A two-helix minibinder on a helical face of a nucleotidyltransferase

Some protein surfaces offer a binder neither a deep pocket nor a uniform character. This one is a face built from helices, where a greasy strip of leucine, alanine, valine, isoleucine and phenylalanine runs between acidic, basic and polar side chains. A binder has to cover the greasy strip, which gains from being shielded from water, without leaving the charged and polar groups around it unsatisfied. The target is a nucleotidyltransferase from Methylobacterium, possibly only one domain of it, and the binder is a minibinder of 85 residues. Nothing here was measured at the bench: the structures and the effects of every change alike were computed by a structure prediction model.

Target sequence: METEAAAYCRLFKAALVFTHSREDVEDLWRINAETRRRYDLTEVHVADLVQSVRQHLETLRKREIRGA
Starting binder sequence: SNPMVPFIRQIFKLIRESGHDKLAFDIIKNFRQFIINKYEAKGELSEKEKEEYKEELEVIDEETKEYKKEVKEKEKEEGGEDEDN

Co-folded model of the target and the binder:
Amino acid sequence: METEAAAYCRLFKAALVFTHSREDVEDLWRINAETRRRYDLTEVHVADLVQSVRQHLETLRKREIRGA
Amino acid sequence: SNPMVPFIRQIFKLIRESGHDKLAFDIIKNFRQFIINKYEAKGELSEKEKEEYKEELEVIDEETKEYKKEVKEKEKEEGGEDEDN
Repeated sequence: METEAAAYCRLFKAALVFTHSREDVEDLWRINAETRRRYDLTEVHVADLVQSVRQHLETLRKREIRGA
Repeated sequence: SNPMVPFIRQIFKLIRESGHDKLAFDIIKNFRQFIINKYEAKGELSEKEKEEYKEELEVIDEETKEYKKEVKEKEKEEGGEDEDN
């Protein structure tokens, strides 16, 4: 069985699909702040989440540039 | 149709498969609040956006209701009836 921390990370990454702007991503991150604390994410888990957020923001940035 | 509805159903599939029901309800709560915030931040919604907003919340609530039934049914099977006997 997957640990709670690992399950949280996977589910948060799935929710990133619903973000379409930097503001959306920031809102999702902020809304999840208490949950991240509750499940005591390891440094590895936090780094994994941050990397996924950065990759998604880069994808959104590239879409904005092409739309300009 | 609302293209976000299939994604909502997909995230609930992942939630059901997580094996961590209390975490799942935390995620559902956060996700529902995110959807509310997203539409409220837009200000005045077009008629299409109002329909999308309503539909997304309805799907989330429908999936949540079904998931709660599954969790309750699982708790009965794992021990609730045995303890009464």

In the starting model, two binder helices lay on the target. From the first, Met4, Phe7 and Ile8 met the target's Phe18, Ile11 met Ala14 and Ala15, and Ile15 met Leu11. In the loop between the helices, His20 reached the target's first residues. From the second, Leu23, Ile27, Phe31 and Phe34 supplied greasy contacts, while Asp26 paired with the target's Arg38 and Asn30 hydrogen-bonded to Asn32 and Thr35. Each step below changed one or two binder residues of the parent, the best design up to that point.

The first step was Ile8Leu/Asn30Gln, and the calculation strongly disfavored the pair. In the parent, binder Ile8 packed against the target's Phe18, and binder Asn30 touched Ile31 and Asn32 while hydrogen-bonding to Asn32 and Thr35. With both changes in place the model no longer settled on a trustworthy arrangement, so there were no new contacts to compare. Both replacements keep the general character of the original and alter its shape or length, which suggests a close fit at one site or both, but the step cannot say which. The parent stayed as it was.

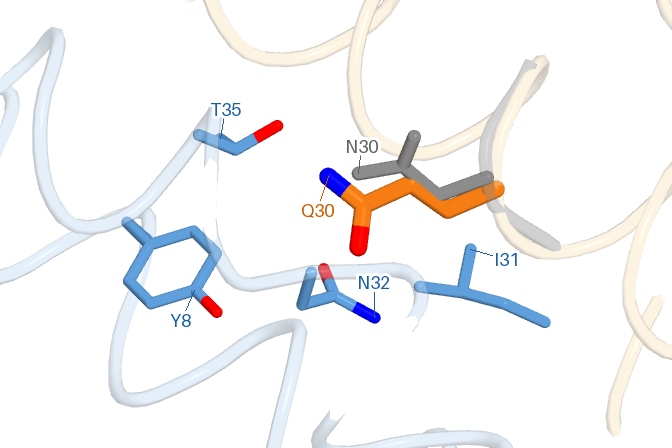
Asn30Gln laid onto the earlier pose, with the old side chain in gray, the new one in orange and the target's Tyr8, Ile31, Asn32 and Thr35 in blue. These views use one predicted model apiece and draw its polar contacts as dashes; the text goes by what most predictions agree on, which may be fewer bonds.

Next, Met4Gln was neither favored nor disfavored by the calculation, and the parent was kept. Met4 sits near the start of the first helix, against the target's Phe18, and glutamine held that contact. Elsewhere, binder Ile11 lost its contact with Ala14. Glutamine is about as long as methionine but polar, so this position seems not to depend on a greasy side chain.

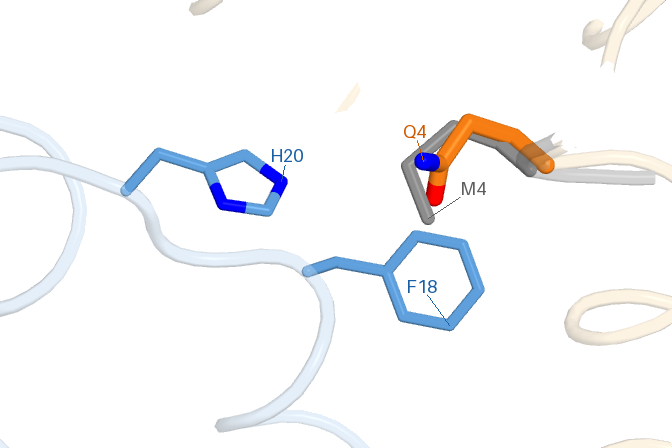
Met4Gln beside the target's Phe18 and His20.

The third step, His20Lys, was expected to be a weaker binder than the parent and was not adopted. His20, in the loop, hydrogen-bonded to the backbone of the target's Glu2 and packed on Thr3 and Glu4. Lysine kept all of this and added a contact with Ala7, while binder Leu23 gained one with Leu11. A positive charge beside acidic residues might look attractive, yet the prediction went the other way, and the contacts do not explain why.

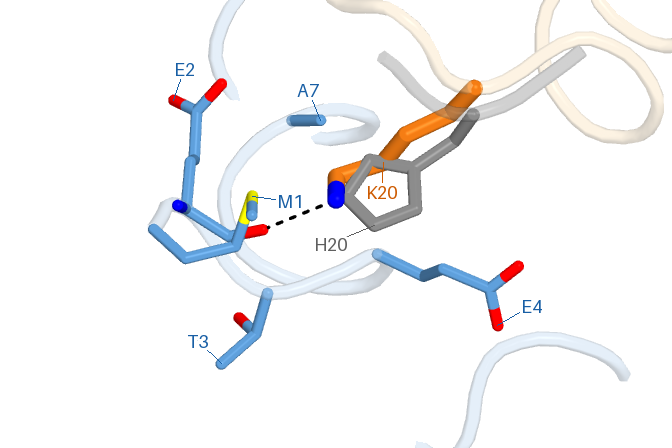
His20Lys near the target's Met1, Glu2, Thr3, Glu4 and Ala7.

At the same loop position, His20Thr was also disfavored, leaving the parent in place. Threonine gave up the hydrogen bond to the backbone of Glu2 and the packing on Thr3, and instead hydrogen-bonded to and packed on the target's Glu4. Leu23 again gained Leu11. The smaller side chain covered less of the target, but that can be only part of the story, since lysine lost no contact here and was disfavored too.

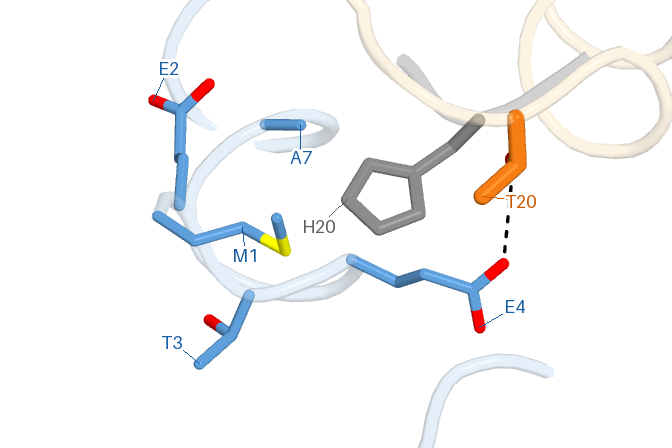
His20Thr near the target's Met1, Glu2, Thr3, Glu4 and Ala7.

In Ile15Gln/Phe34Leu, the fifth step, the calculation saw about as good a binder as the parent, which was retained. Ile15, late in the first helix, had packed on the target's Leu11, and glutamine only grazed it. Phe34, on the second helix, had spanned Phe18, Thr19, Asp24, Asp27, Leu28 and Ile31; leucine kept the last four. The first helix shifted its contacts as well: Met4 and Ile8 lost Phe18, and Phe7 exchanged Val17 for Ala15, while Leu14 gained Leu11 and Ile27 gained the target's Phe12. These gains may have offset the losses, though the two changes cannot be judged separately.

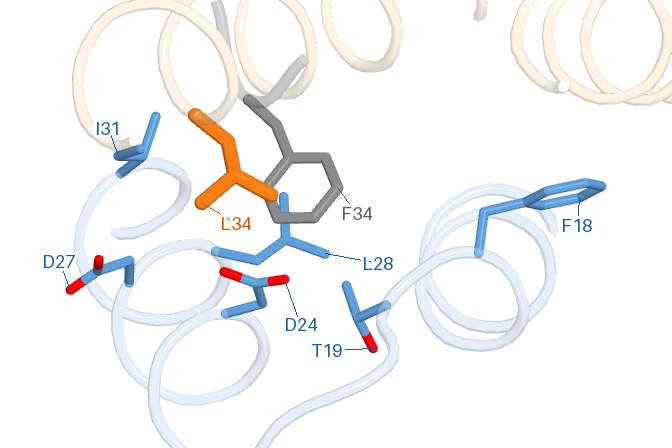
Phe34Leu among the target's Phe18, Thr19, Asp24, Asp27, Leu28 and Ile31.

Ile27Val followed, and it was favored by the calculation, so valine became part of the parent. Ile27, in the middle of the second helix, had packed on the target's Tyr8 and Leu11. Valine, shorter by one carbon, kept Leu11 and let go of Tyr8, while Met4 gained a contact with Val17. The slimmer side chain may simply sit more easily here, but the contacts alone do not account for the preference.

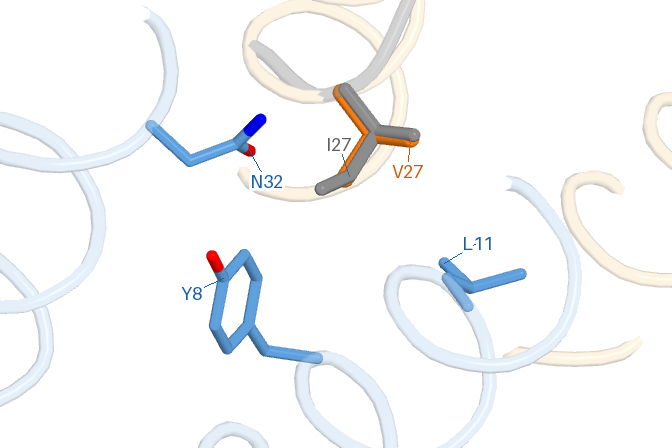
Ile27Val near the target's Tyr8, Leu11 and Asn32.

With Val27 in the parent, Asn37Phe came out level with it and was not carried forward. Asn37, on the second helix, had hydrogen-bonded to and packed on the target's Asp27. Phenylalanine gave that up and packed on Ile31 instead, while the neighboring Lys38 gained a hydrogen bond to the backbone of Phe18. A polar contact had been traded for a greasy one, and the two may roughly balance.

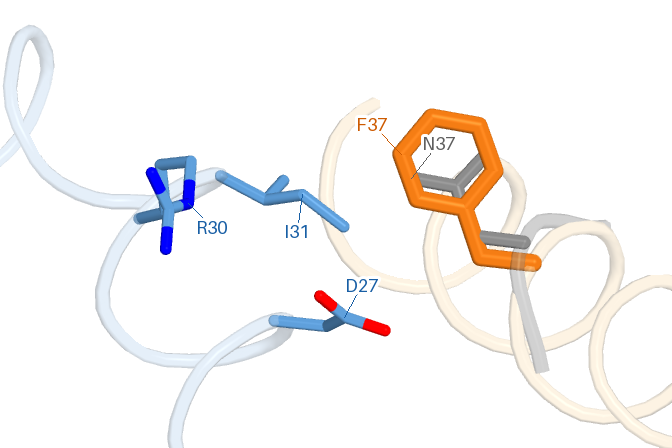
Asn37Phe near the target's Asp27, Arg30 and Ile31.

One residue along, Lys38Ile was expected to be a weaker binder, and the parent stood. Lys38 had packed on the target's Asp24; isoleucine only brushed Asp24 and Phe18, and Met4 lost its contact with Val17. Lysine's positive charge suits an acidic neighbor, and isoleucine has none to offer, which is a plausible reason for the result.

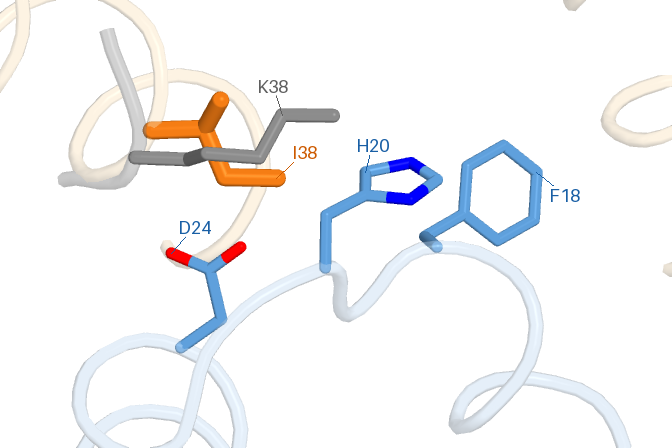
Lys38Ile near the target's Phe18, His20 and Asp24.

The ninth step, Phe7Lys, put a charged residue on the first helix where an aromatic one had been, and the calculation favored it. Lys7 joined the parent. Phe7 had packed on the target's Val17 and Phe18, and lysine kept only Phe18. Around it, Gln33 gained Ile31, Met4 lost Val17 and Lys38 lost Asp24. Lysine's long carbon chain can lie against a greasy ring while its charged end stays in water, which may be why the exchange was tolerated and more.

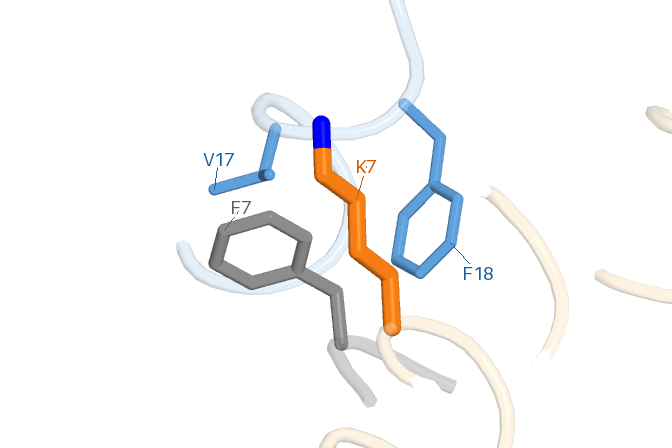
Phe7Lys near the target's Val17 and Phe18.

Ile15Leu/Gly19Val, a change near the end of the first helix joined to one in the loop, was disfavored, and the parent was unchanged. Leu15 still packed on the target's Leu11, and Val19 packed on Met1, which glycine had scarcely reached. Ile11, however, lost its contact with Ala15. An added greasy contact did not bring a better prediction, and the step does not show which change was at fault.

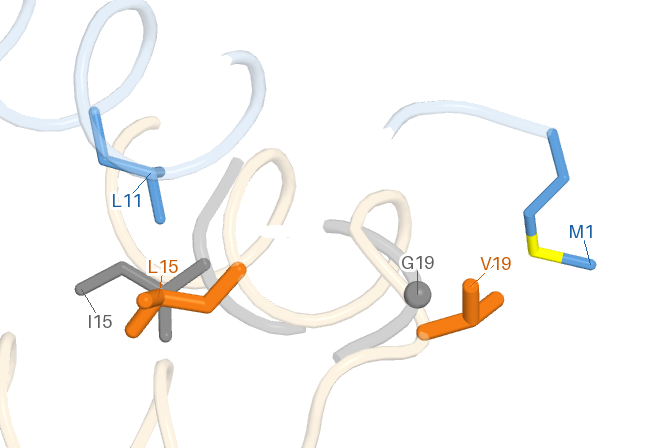
Ile15Leu/Gly19Val near the target's Met1 and Leu11.

The next pair, Met4Glu/Ile11Phe, was predicted to bind more strongly than the parent, and both changes were carried forward. Met4 had packed on the target's Phe18; glutamate merely skimmed Phe18 and His20. Phe11 rested on Ala14, Ala15 and Phe18, the same three residues that isoleucine had touched in this parent, and Lys38 regained Asp24. A larger aromatic side chain could cover small alanines and a phenylalanine more fully, but the pair was tested together, so the gain cannot be assigned to either change.

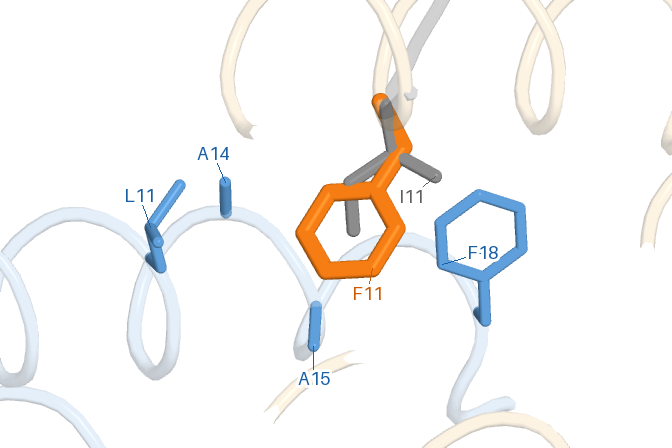
Ile11Phe against the target's Leu11, Ala14, Ala15 and Phe18.

Asp26Glu left the prediction about where it was, and aspartate was kept. Asp26, on the second helix, formed a salt bridge with the target's Arg38 and a hydrogen bond to Tyr39. Glutamate preserved the salt bridge, packed on both residues and hydrogen-bonded to Thr35 instead, while Leu23 lost its backbone hydrogen bond to Tyr39. Both side chains carry the negative charge that suits Arg38, which may be why the difference was so small.

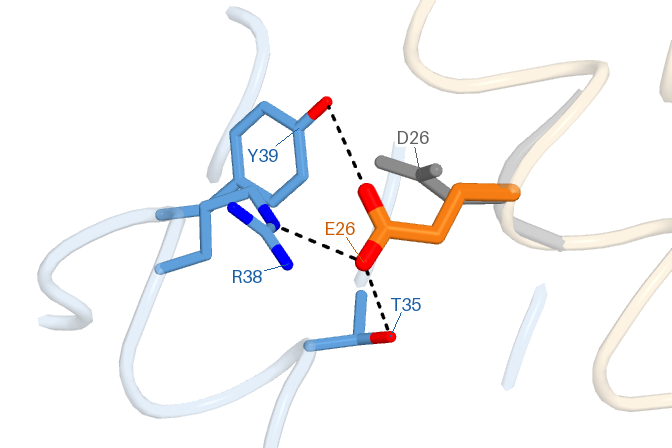
Asp26Glu near the target's Thr35, Arg38 and Tyr39.

Val27Ile returned an earlier position to its original residue, now in a changed background, and was rated about equal to the parent, which kept valine. Isoleucine recovered the contact with the target's Tyr8 alongside Leu11, while Gln33 lost Ile31. The extra carbon thus brought back a contact without a predicted benefit, and valine's earlier advantage did not clearly reappear.

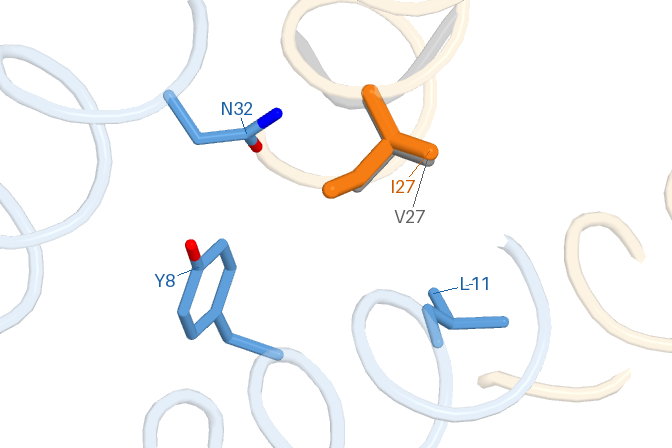
Val27Ile near the target's Tyr8, Leu11 and Asn32.

Ile8Gly was strongly disfavored, and the parent remained. Ile8 had packed on the target's Phe18, while glycine, with no side chain to offer, hardly met it; Lys38 also lost Asp24. The likely reason is the loss of greasy bulk over an exposed aromatic ring.

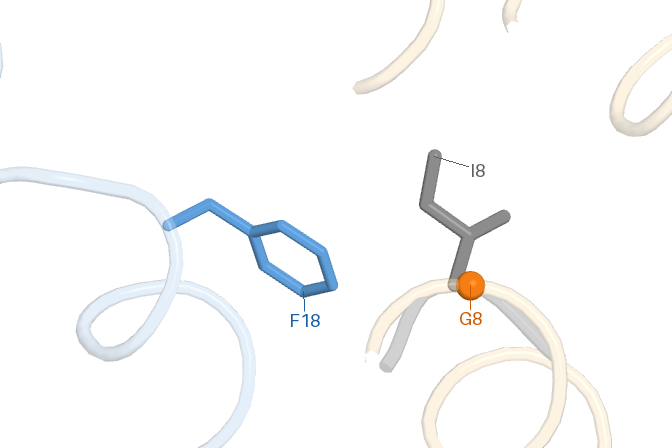
Ile8Gly beside the target's Phe18.

At position 4 once more, Glu4Val was neither a stronger nor a weaker binder by the calculation, and glutamate stayed. Valine packed on the target's Phe18, which glutamate had only skimmed. Asn37 gained a hydrogen bond and packing with Asp27, while Phe34 lost its contact there. A greasy side chain again seemed to hold no particular advantage at this end of the helix.

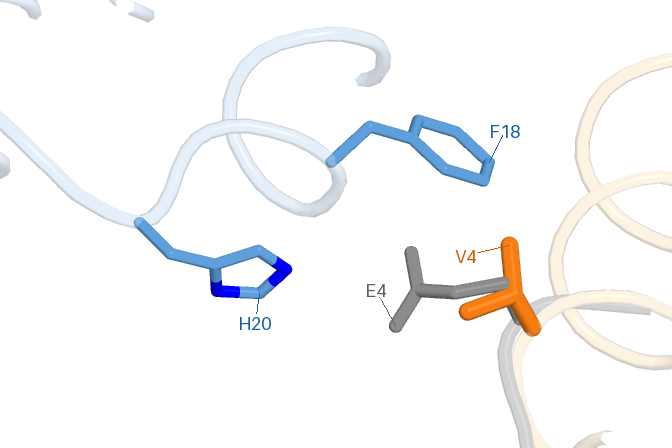
Glu4Val near the target's Phe18 and His20.

The last step, Phe31Ile, was also rated on a par with the parent, so phenylalanine was retained. On the second helix, both residues packed on the target's Phe18. Glu4 gained His20 and Lys7 gained Val17, while Lys38 lost Asp24. Either greasy side chain appears able to cover this part of Phe18.

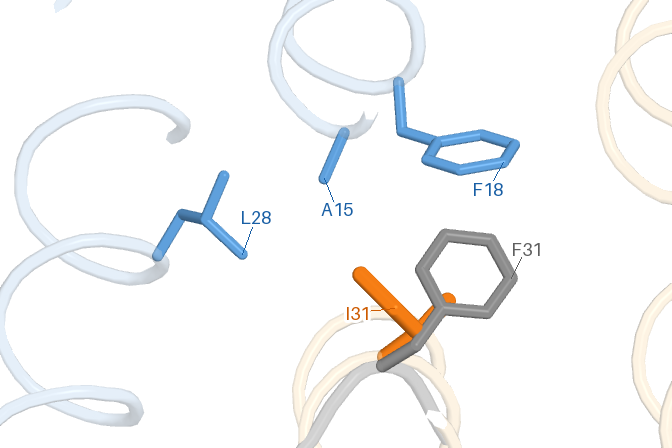
Phe31Ile near the target's Ala15, Phe18 and Leu28.

The best design was therefore the parent that emerged from Met4Glu/Ile11Phe. It differs from the start by Met4Glu, Phe7Lys, Ile11Phe and Ile27Val, and is expected to be a much stronger binder than the starting design.

Final binder sequence: SNPEVPKIRQFFKLIRESGHDKLAFDVIKNFRQFIINKYEAKGELSEKEKEEYKEELEVIDEETKEYKKEVKEKEKEEGGEDEDN

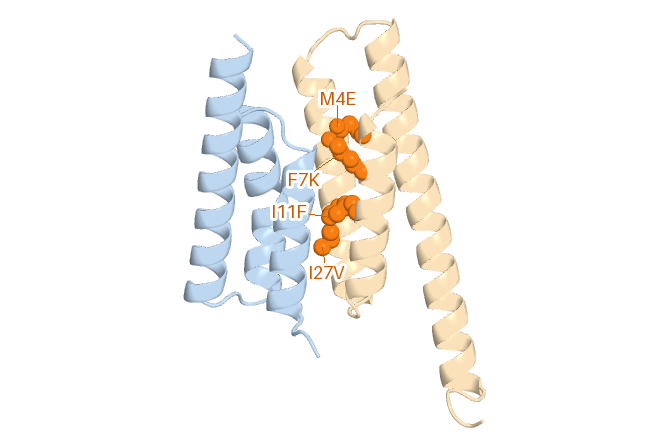
The whole final complex, with the target in pale blue, the binder in pale orange and the side chains that differ from the start as orange spheres.

Taken together, the predictions favor a binder that covers the target's Phe18 with greasy side chains from both helices and places polar or charged ones around them. Position 8 needs real bulk: isoleucine served, and glycine should be avoided. Position 11 accepts phenylalanine over Ala14, Ala15 and Phe18, though its benefit was seen only together with Glu4. Position 31 can be phenylalanine or isoleucine, and position 27 valine or isoleucine, with valine at least as good. Position 7, at the edge of the greasy strip, favors lysine over phenylalanine, and position 4 is permissive.

Among the polar positions, 26 wants an acid to face Arg38, and 38 favors lysine near Asp24 over isoleucine. Histidine is the best residue seen at position 20, where neither lysine nor threonine replaced it well, for reasons the contacts do not settle. Asn30 makes several polar contacts and is prudent to keep, although its only test was combined with a change at position 8. Positions 15, 19 and 34 were also tested only in pairs, so their separate needs remain open. The broader caution is that more contacts or more greasy surface did not reliably bring a better prediction; what mattered was the fit of each side chain to its own neighbors.